Side-chain changes in an antibody against a RelE/StbE family toxin

The starting design was an antibody Fv modelled against an addiction module toxin of the RelE/StbE family from Methylococcaceae. Its heavy chain (HC) reached toward an acidic part of the toxin, while its light chain (LC) lay mostly against hydrophobic side chains. Every structure here, and every gain, loss or tie, was computed rather than measured.

Target sequence, possibly one domain of the protein: MTYRLKFLPSAKKEREKLDNSVKAQFKTKLEKCLENPHSPANKLRDFDSAYKIKLRLSGYRLVYEVDDQDIIVFVIAVGKRENNVV

Starting design: VH: EVQLLESGGGLEQPGGSLRLSCVVSGFRLRKYNMNWVRQAPGKGLEWVAIIRAEGDKKYHADSVKGRFTISRDDSKNTLFLQMNNLRAEDTAVYYCTTRNSRLPGTAFAFWGQGTLVTVSS VL: DIVMTQSPLSLPVSPGEPASISCRSTQSVIGYLINFLDWYLQKPGQSPQLLIYLASNRASGVPDRFSGSGSGTYFTLKISRVEAEDFGVYYCVQIRQLPYTFGQGTKLEIK

The two are predicted to dock like this:
Amino acid sequence: MTYRLKFLPSAKKEREKLDNSVKAQFKTKLEKCLENPHSPANKLRDFDSAYKIKLRLSGYRLVYEVDDQDIIVFVIAVGKRENNVV
Amino acid sequence: EVQLLESGGGLEQPGGSLRLSCVVSGFRLRKYNMNWVRQAPGKGLEWVAIIRAEGDKKYHADSVKGRFTISRDDSKNTLFLQMNNLRAEDTAVYYCTTRNSRLPGTAFAFWGQGTLVTVSS
Amino acid sequence: DIVMTQSPLSLPVSPGEPASISCRSTQSVIGYLINFLDWYLQKPGQSPQLLIYLASNRASGVPDRFSGSGSGTYFTLKISRVEAEDFGVYYCVQIRQLPYTFGQGTKLEIK
């Protein structure tokens, strides 16, 4: 079962600030995610159905939430980790 | 269509007890965090309690901890608030509320109509 | 606990005028790159209704004259042109951590 991908408007704006290399890396990881979005190792603590995707070398993160009723993966945030050291 | 219908409010004396119910239709309440939020007459909103879908963990506001207990019955798709040792400051309209599964990251997207609890001697 | 403070507490406006409401938290409401700050409207005699979630996203059916902005500890709800159905009490709420806490409310009322 393949989930549809949607972005919150705010997350879409943040995604558009990324360079093309970072976008391509997220695209690849999201494609795998859409086939099996419930990943216990990546689940965010204290959230019902939210998960992270990390790009370890660049320090970027993407947060998504899963809607099993409508079969949607919602990207809710994209950006660099909270570490503000550039 | 999602509906949340609260009941069980009424007049009680200090020290008394009430049990509020919230019957849910349009989704299975088991799948989502469920909340109680209250509003004293003429006042703002106050979060009271949550029961989490994951692990059935329960958390209560300090003002009600030890006196109120949130719970649910999955077979009846119903949320409860057991209210013991009631105080005058518990007088409020009580809402059950939950997220919208189509609005990620929300907590209070669907609200019931509320049920009034009055605590007075 | 995170304390949420709204300003102003009362905002008289005429229909057709813009309105702006601020919400300030005593600590950041960011978690995992997300601003956990929502806005609600409670019309007289009604239950609260969600307007804006996660700082800037409009809920379904909310007109585009409503917009939310801000990050961290300071947030703004704006109405570009107030309509008759917009009057009531507006609340912000943080859902970053328990206990969830609401602002005191801002009453938008006819001037």

Residues are numbered sequentially along each chain, not by an antibody scheme. In CDR-H3, HC R99 and R102 formed salt bridges with target E65 and D70, respectively. HC P104 rested against target L8, E65, F74 and I76, and the backbone of HC G105 hydrogen-bonded to E65. In CDR-H2, HC R52 bonded to the backbone of target D46, and HC E54 paired with target K43.

In CDR-L1, LC Y32 lay against target L44 and F47, LC L33 against R61 and G79, LC I34 against I76, and LC F36 against F47. LC Y53 in the framework and LC N57 in CDR-L2 met target L8, with N57 also hydrogen-bonding to target S10. Each round was compared with the template, the best design up to that point.

Round 1 changed R to K at HC position 99, and the variant was predicted to bind worse. Lysine kept the salt bridge with target E65, so the loss was not simply one of charge. Arginine reaches farther and offers a flat group with several hydrogen-bond donors, which may have suited this carboxylate better. The template kept arginine.

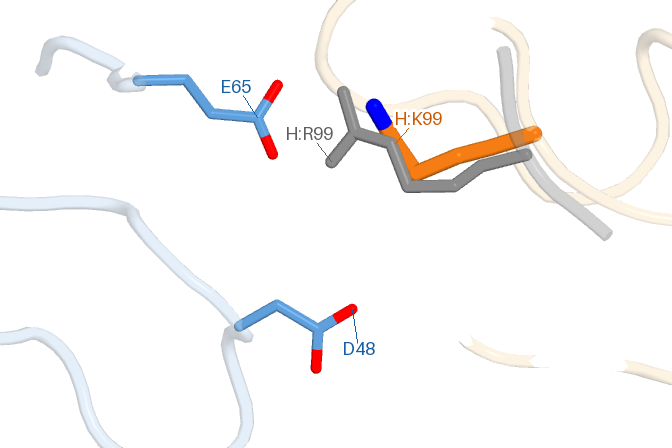
R to K at HC position 99 near target D48 and E65, with the old side chain in gray, the new one in orange and target residues in blue. Only one of the repeated predictions is pictured each time, with dashes for its possible hydrogen bonds; the text follows the consensus of the predictions, so the two can differ.

In round 2, Y replaced R at HC position 102, with no appreciable effect on predicted binding. The salt bridge to target D70 disappeared, and tyrosine only grazed target K6 and F74. HC G105 also lost its bond to target E65, but HC S101 picked up a hydrogen bond to D70 and HC K31 settled against target Q69. These gains may have offset the losses. The change was not kept.

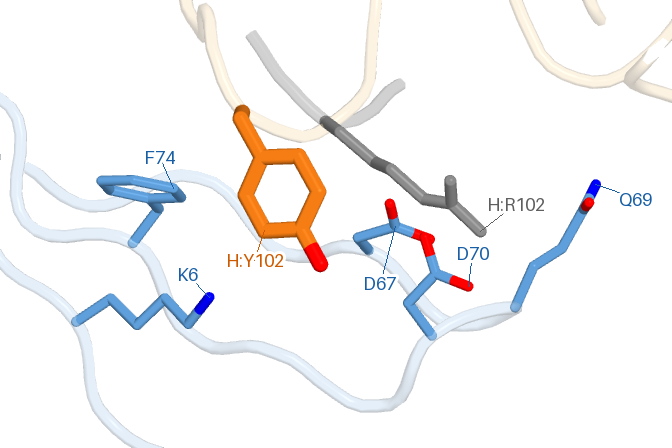
R to Y at HC position 102, with target K6, D70 and F74.

Round 3, L to M at LC position 33, was expected neither to help nor to hurt. Leucine had rested on target R61 and G79, and the longer, more flexible methionine extended this to A77 and V78. Touching more of the target strand brought no evident benefit, and leucine stayed.

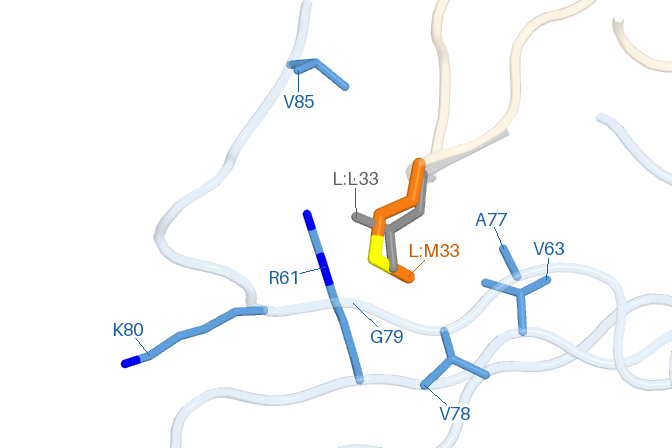
L to M at LC position 33, beside target R61, A77, V78 and G79.

Round 4 changed S to R at HC position 101 and was predicted to improve binding. Serine had scarcely reached target D67 and Q69. Arginine lay along both and formed salt bridges with target D67 and D70. A long, positive side chain probably suited the spot because it could span the gap to these acidic groups. This variant became the template.

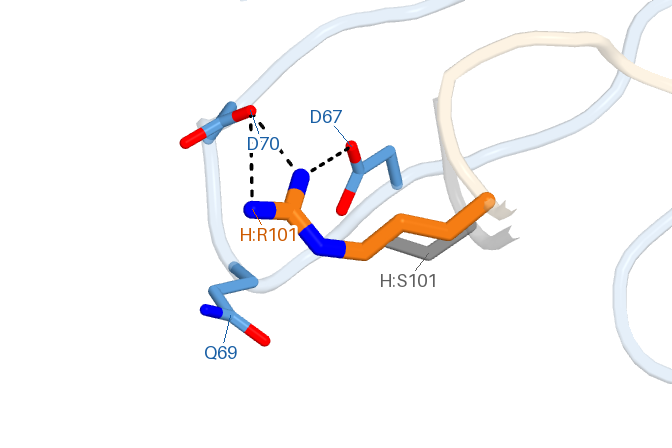
S to R at HC position 101, with target D67, Q69 and D70.

G to L at HC position 105, in round 5, was expected to help. Glycine had offered only its backbone hydrogen bond to target E65. Leucine gave that up and nestled against target F47 and I76, plausibly covering hydrophobic surface that glycine could not. An unfavorable approach between HC E54 and target D48, both negative, also disappeared. The template now carried HC R101 and L105.

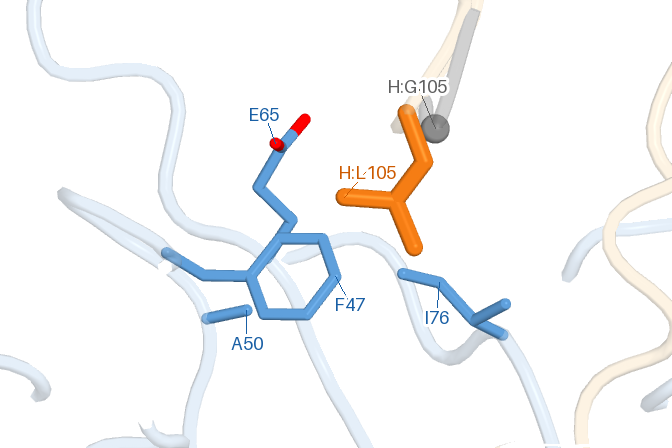
G to L at HC position 105, among target F47, A50, E65 and I76.

Round 6 changed R to N at HC position 99, and predicted binding fell sharply. The short, neutral asparagine lost the salt bridge with target E65 and found no stable contact in its place. Nearby, HC R101 lost its bridge to target D67, suggesting that R99 also helped position the loop. Arginine was retained.

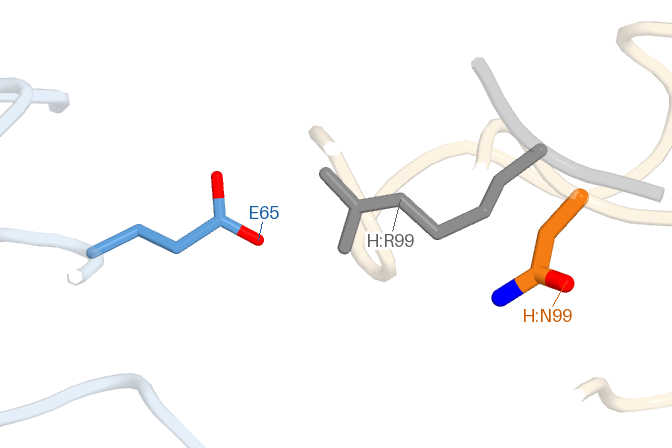
R to N at HC position 99, with target E65.

With F changed to I at LC position 36 in round 7, the design was predicted to bind worse. Either side chain touched target F47, but a branched aliphatic group may have matched that ring less well than another flat aromatic. LC Y32 also lost a hydrogen bond it made in the template to the backbone of target R45, while HC N33 gained one to target D48. Phenylalanine stayed.

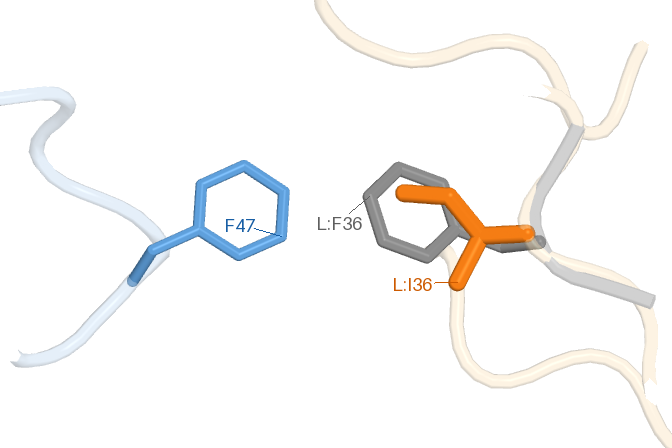
F to I at LC position 36, next to target F47.

Round 8, L to K at HC position 105, was expected to hurt badly. Lysine still touched target I76, and it added a salt bridge and a backbone hydrogen bond to target E65, as well as a bond to the backbone of target D48. HC Y32 gained a bond to target Q69. However, position 105 no longer met target F47, HC P104 came away from I76, and the bonds from HC R101 to Q69 and from LC Y32 to target R45 were lost. The new polar contacts apparently could not pay for placing a charge beside a hydrophobic patch and disturbing its neighbors. The change was discarded.

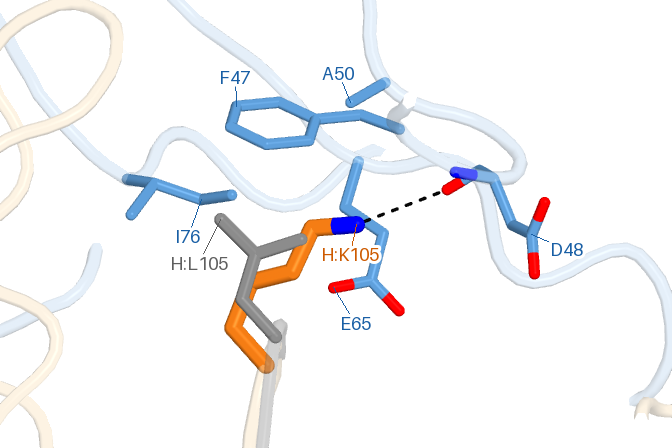
L to K at HC position 105, with target F47, D48, E65 and I76.

In round 9, R to H at HC position 52 left predicted binding about the same. In the template, arginine bonded to the backbone of target D46 and formed a salt bridge with target D48, whereas histidine held no lasting contact. The contacts did not explain the tie, though exposed charge pairs often contribute little because water competes for them. The template was unchanged.

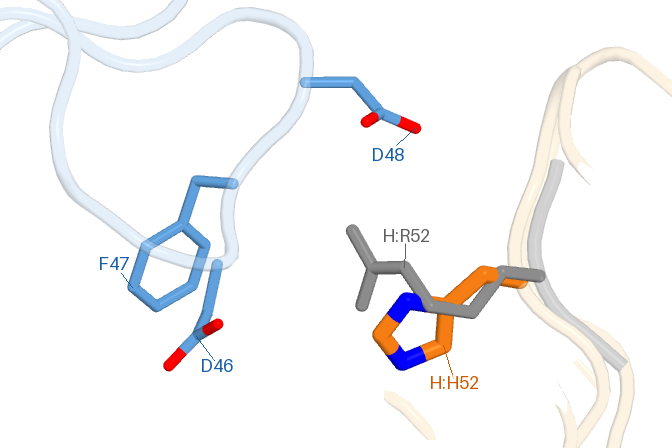
R to H at HC position 52, near target D46, F47 and D48.

Round 10 changed Y to Q at HC position 32, which was expected to make little difference. This CDR-H1 tyrosine had only brushed target Q69, and glutamine did not engage the target consistently. HC L105 gained some contact with target E65. The position seemed peripheral, and tyrosine was left in place.

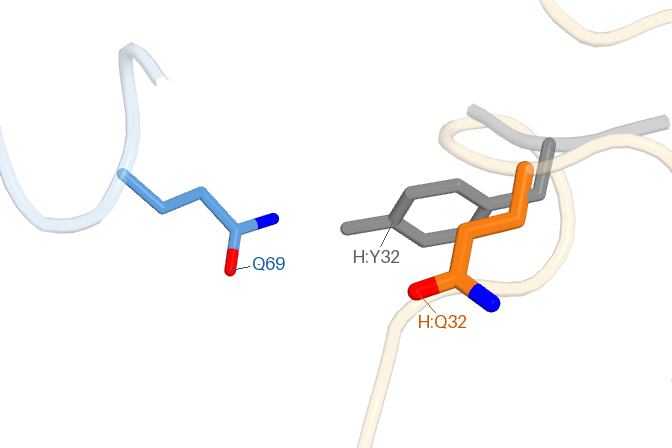
Y to Q at HC position 32, with target Q69.

L to F at HC position 105 was predicted to weaken binding in round 11. Phenylalanine kept leucine's contacts with target F47 and I76 and spread to A50 and E65, but LC Y32 lost its bond to the target R45 backbone. The larger, rigid ring may have crowded the site. Read alongside glycine and lysine, this suggested a preference for a medium-sized hydrophobic side chain, and leucine remained.

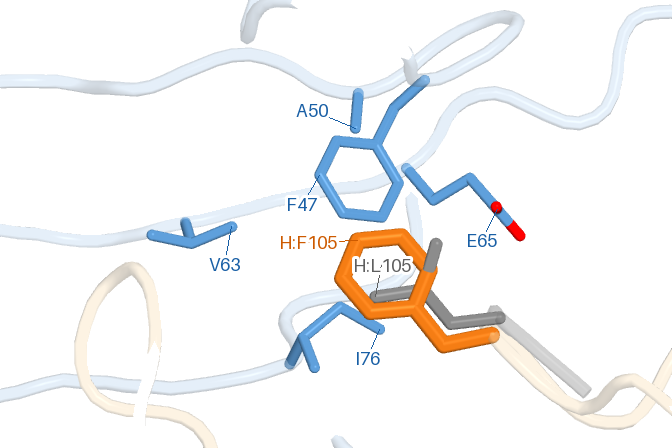
L to F at HC position 105, among target F47, A50, E65 and I76.

Round 12 changed N to D at HC position 100, and predicted binding hardly moved. Neither residue maintained contact with the target. HC R102 lost its salt bridge to target D70, so, as in round 2, that bridge went without an evident net cost. The change was not carried forward.

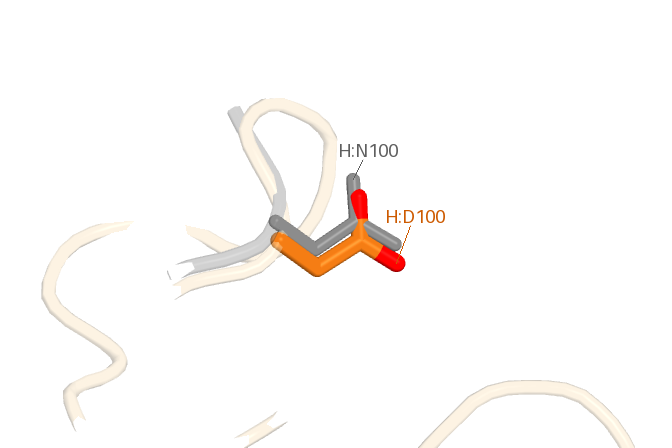
N to D at HC position 100, with no target residue close enough to be drawn.

Round 13 brought N to Y at LC position 57, a change expected to hurt. Tyrosine preserved the contact with target L8 and the hydrogen bonds to target S10, and it reached P9 as well. HC L105 gained contact with target E65, including a backbone bond. Against that, LC Y53 came off L8, and HC E54 again approached the like-charged target D48. The bulkier ring may have nudged the antibody out of its earlier fit. Asparagine was kept.

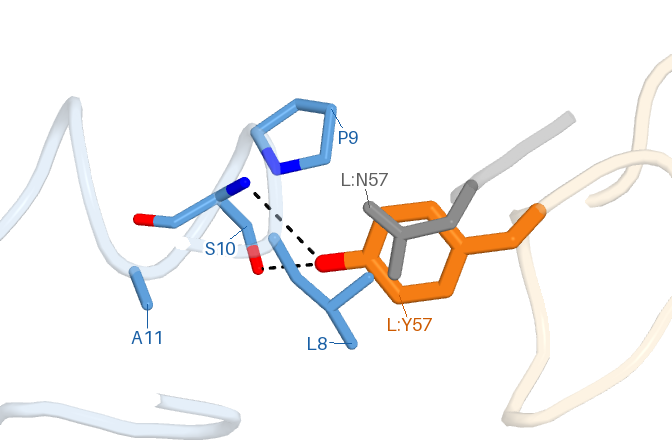
N to Y at LC position 57, beside target L8, P9 and S10.

Changing R back to S at HC position 101 in round 14 gave a design predicted to bind worse. Serine made only glancing contact with target D67 and Q69, losing the salt bridges to D67 and D70 and the template's hydrogen bond to Q69. HC E54 also drew close to target D48. The reversal supported round 4 and indicated that arginine still mattered with HC L105 present, so it stayed.

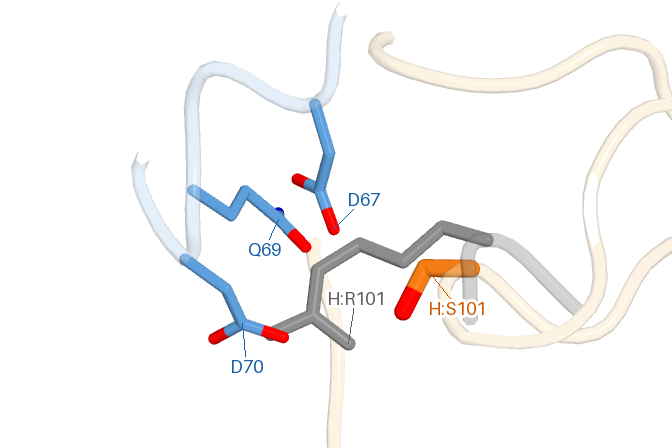
R to S at HC position 101, with target D67, Q69 and D70.

In round 15, R to H at HC position 99 was predicted to bind far worse. Histidine, shorter and mostly uncharged at neutral pH, lost the salt bridge with target E65 and formed nothing stable instead. The unfavorable pairing of HC E54 with target D48 also appeared. Together with lysine and asparagine, this suggested that the site needed both positive charge and arginine's shape. The template stood.

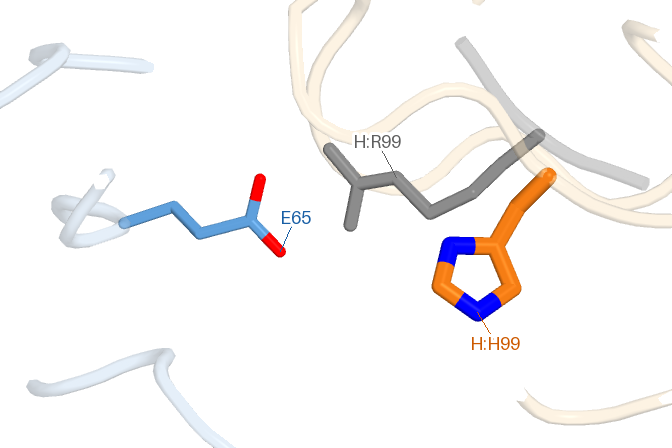
R to H at HC position 99, with target E65.

Round 16 changed P to W at HC position 104, and the expected harm was large. Proline had fitted against target L8, E65, F74 and I76. Tryptophan touched and hydrogen-bonded to E65 but left the hydrophobic partners behind. HC R101 loosened from target D67 and Q69, and LC N57 came off L8. The big ring probably could not fit where proline had, and the loop may also have missed proline's rigidity. Proline was retained.

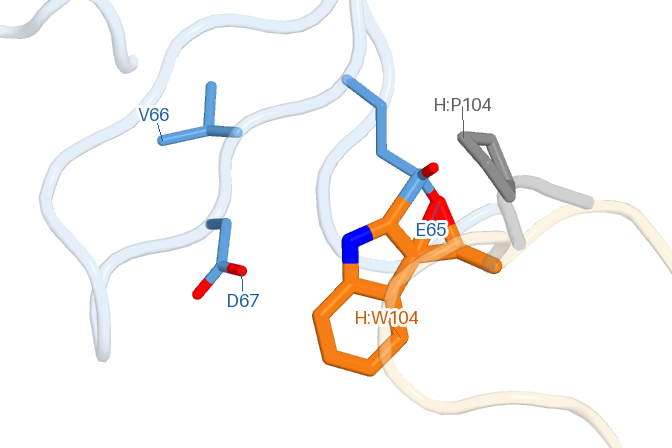
P to W at HC position 104, with the old binder laid onto the new pose and target E65, V66 and D67 drawn.

Y to V at LC position 32, in round 17, lowered predicted binding. Tyrosine had lain against target L44 and F47 while bonding to the backbone of R45. Valine kept L44 and touched target V63, but lost both F47 and the hydrogen bond, presumably because it lacked the reach and the hydroxyl group. Tyrosine stayed.

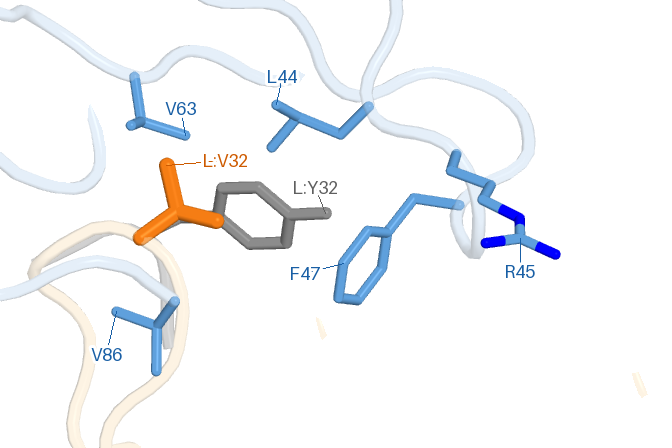
Y to V at LC position 32, with target L44, R45, F47 and V63.

The best design overall was the template from round 5, carrying S to R at HC position 101 and G to L at HC position 105. It was predicted to bind far better than the starting design, and its interface was modelled with confidence.

Final design: VH: EVQLLESGGGLEQPGGSLRLSCVVSGFRLRKYNMNWVRQAPGKGLEWVAIIRAEGDKKYHADSVKGRFTISRDDSKNTLFLQMNNLRAEDTAVYYCTTRNRRLPLTAFAFWGQGTLVTVSS VL: DIVMTQSPLSLPVSPGEPASISCRSTQSVIGYLINFLDWYLQKPGQSPQLLIYLASNRASGVPDRFSGSGSGTYFTLKISRVEAEDFGVYYCVQIRQLPYTFGQGTKLEIK

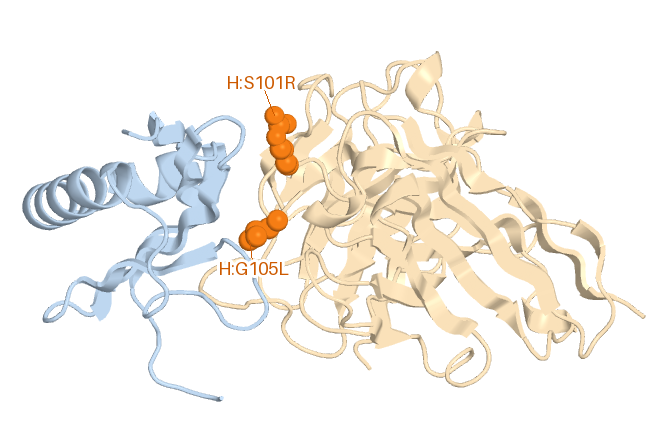
The whole final complex, with the target in pale blue, the binder in pale orange and the side chains that differ from the start as orange spheres.

Against this target, the predictions favored positive charge on its acidic residues and closely fitted hydrophobic groups next door. They favored arginine at HC 99 for target E65 and at HC 101 for target D67 and D70. On the hydrophobic surface, they favored compact proline at HC 104 against target L8, F74 and I76, leucine at HC 105 against F47 and I76, and aromatic rings at LC 32 and 36 around F47. At LC 57, by target S10, the small polar asparagine was preferred to tyrosine. HC 32, 52, 100 and 102 and LC 33 each tolerated the one substitution tried, without predicted gain.

The predictions argued against shortening or neutralizing the arginines at HC 99 and 101, placing a charge at HC 105, putting large rings at HC 104 or 105, and trading the LC aromatics near target F47 for smaller aliphatic groups. They favored the right size and chemistry at each site over simply making more contacts.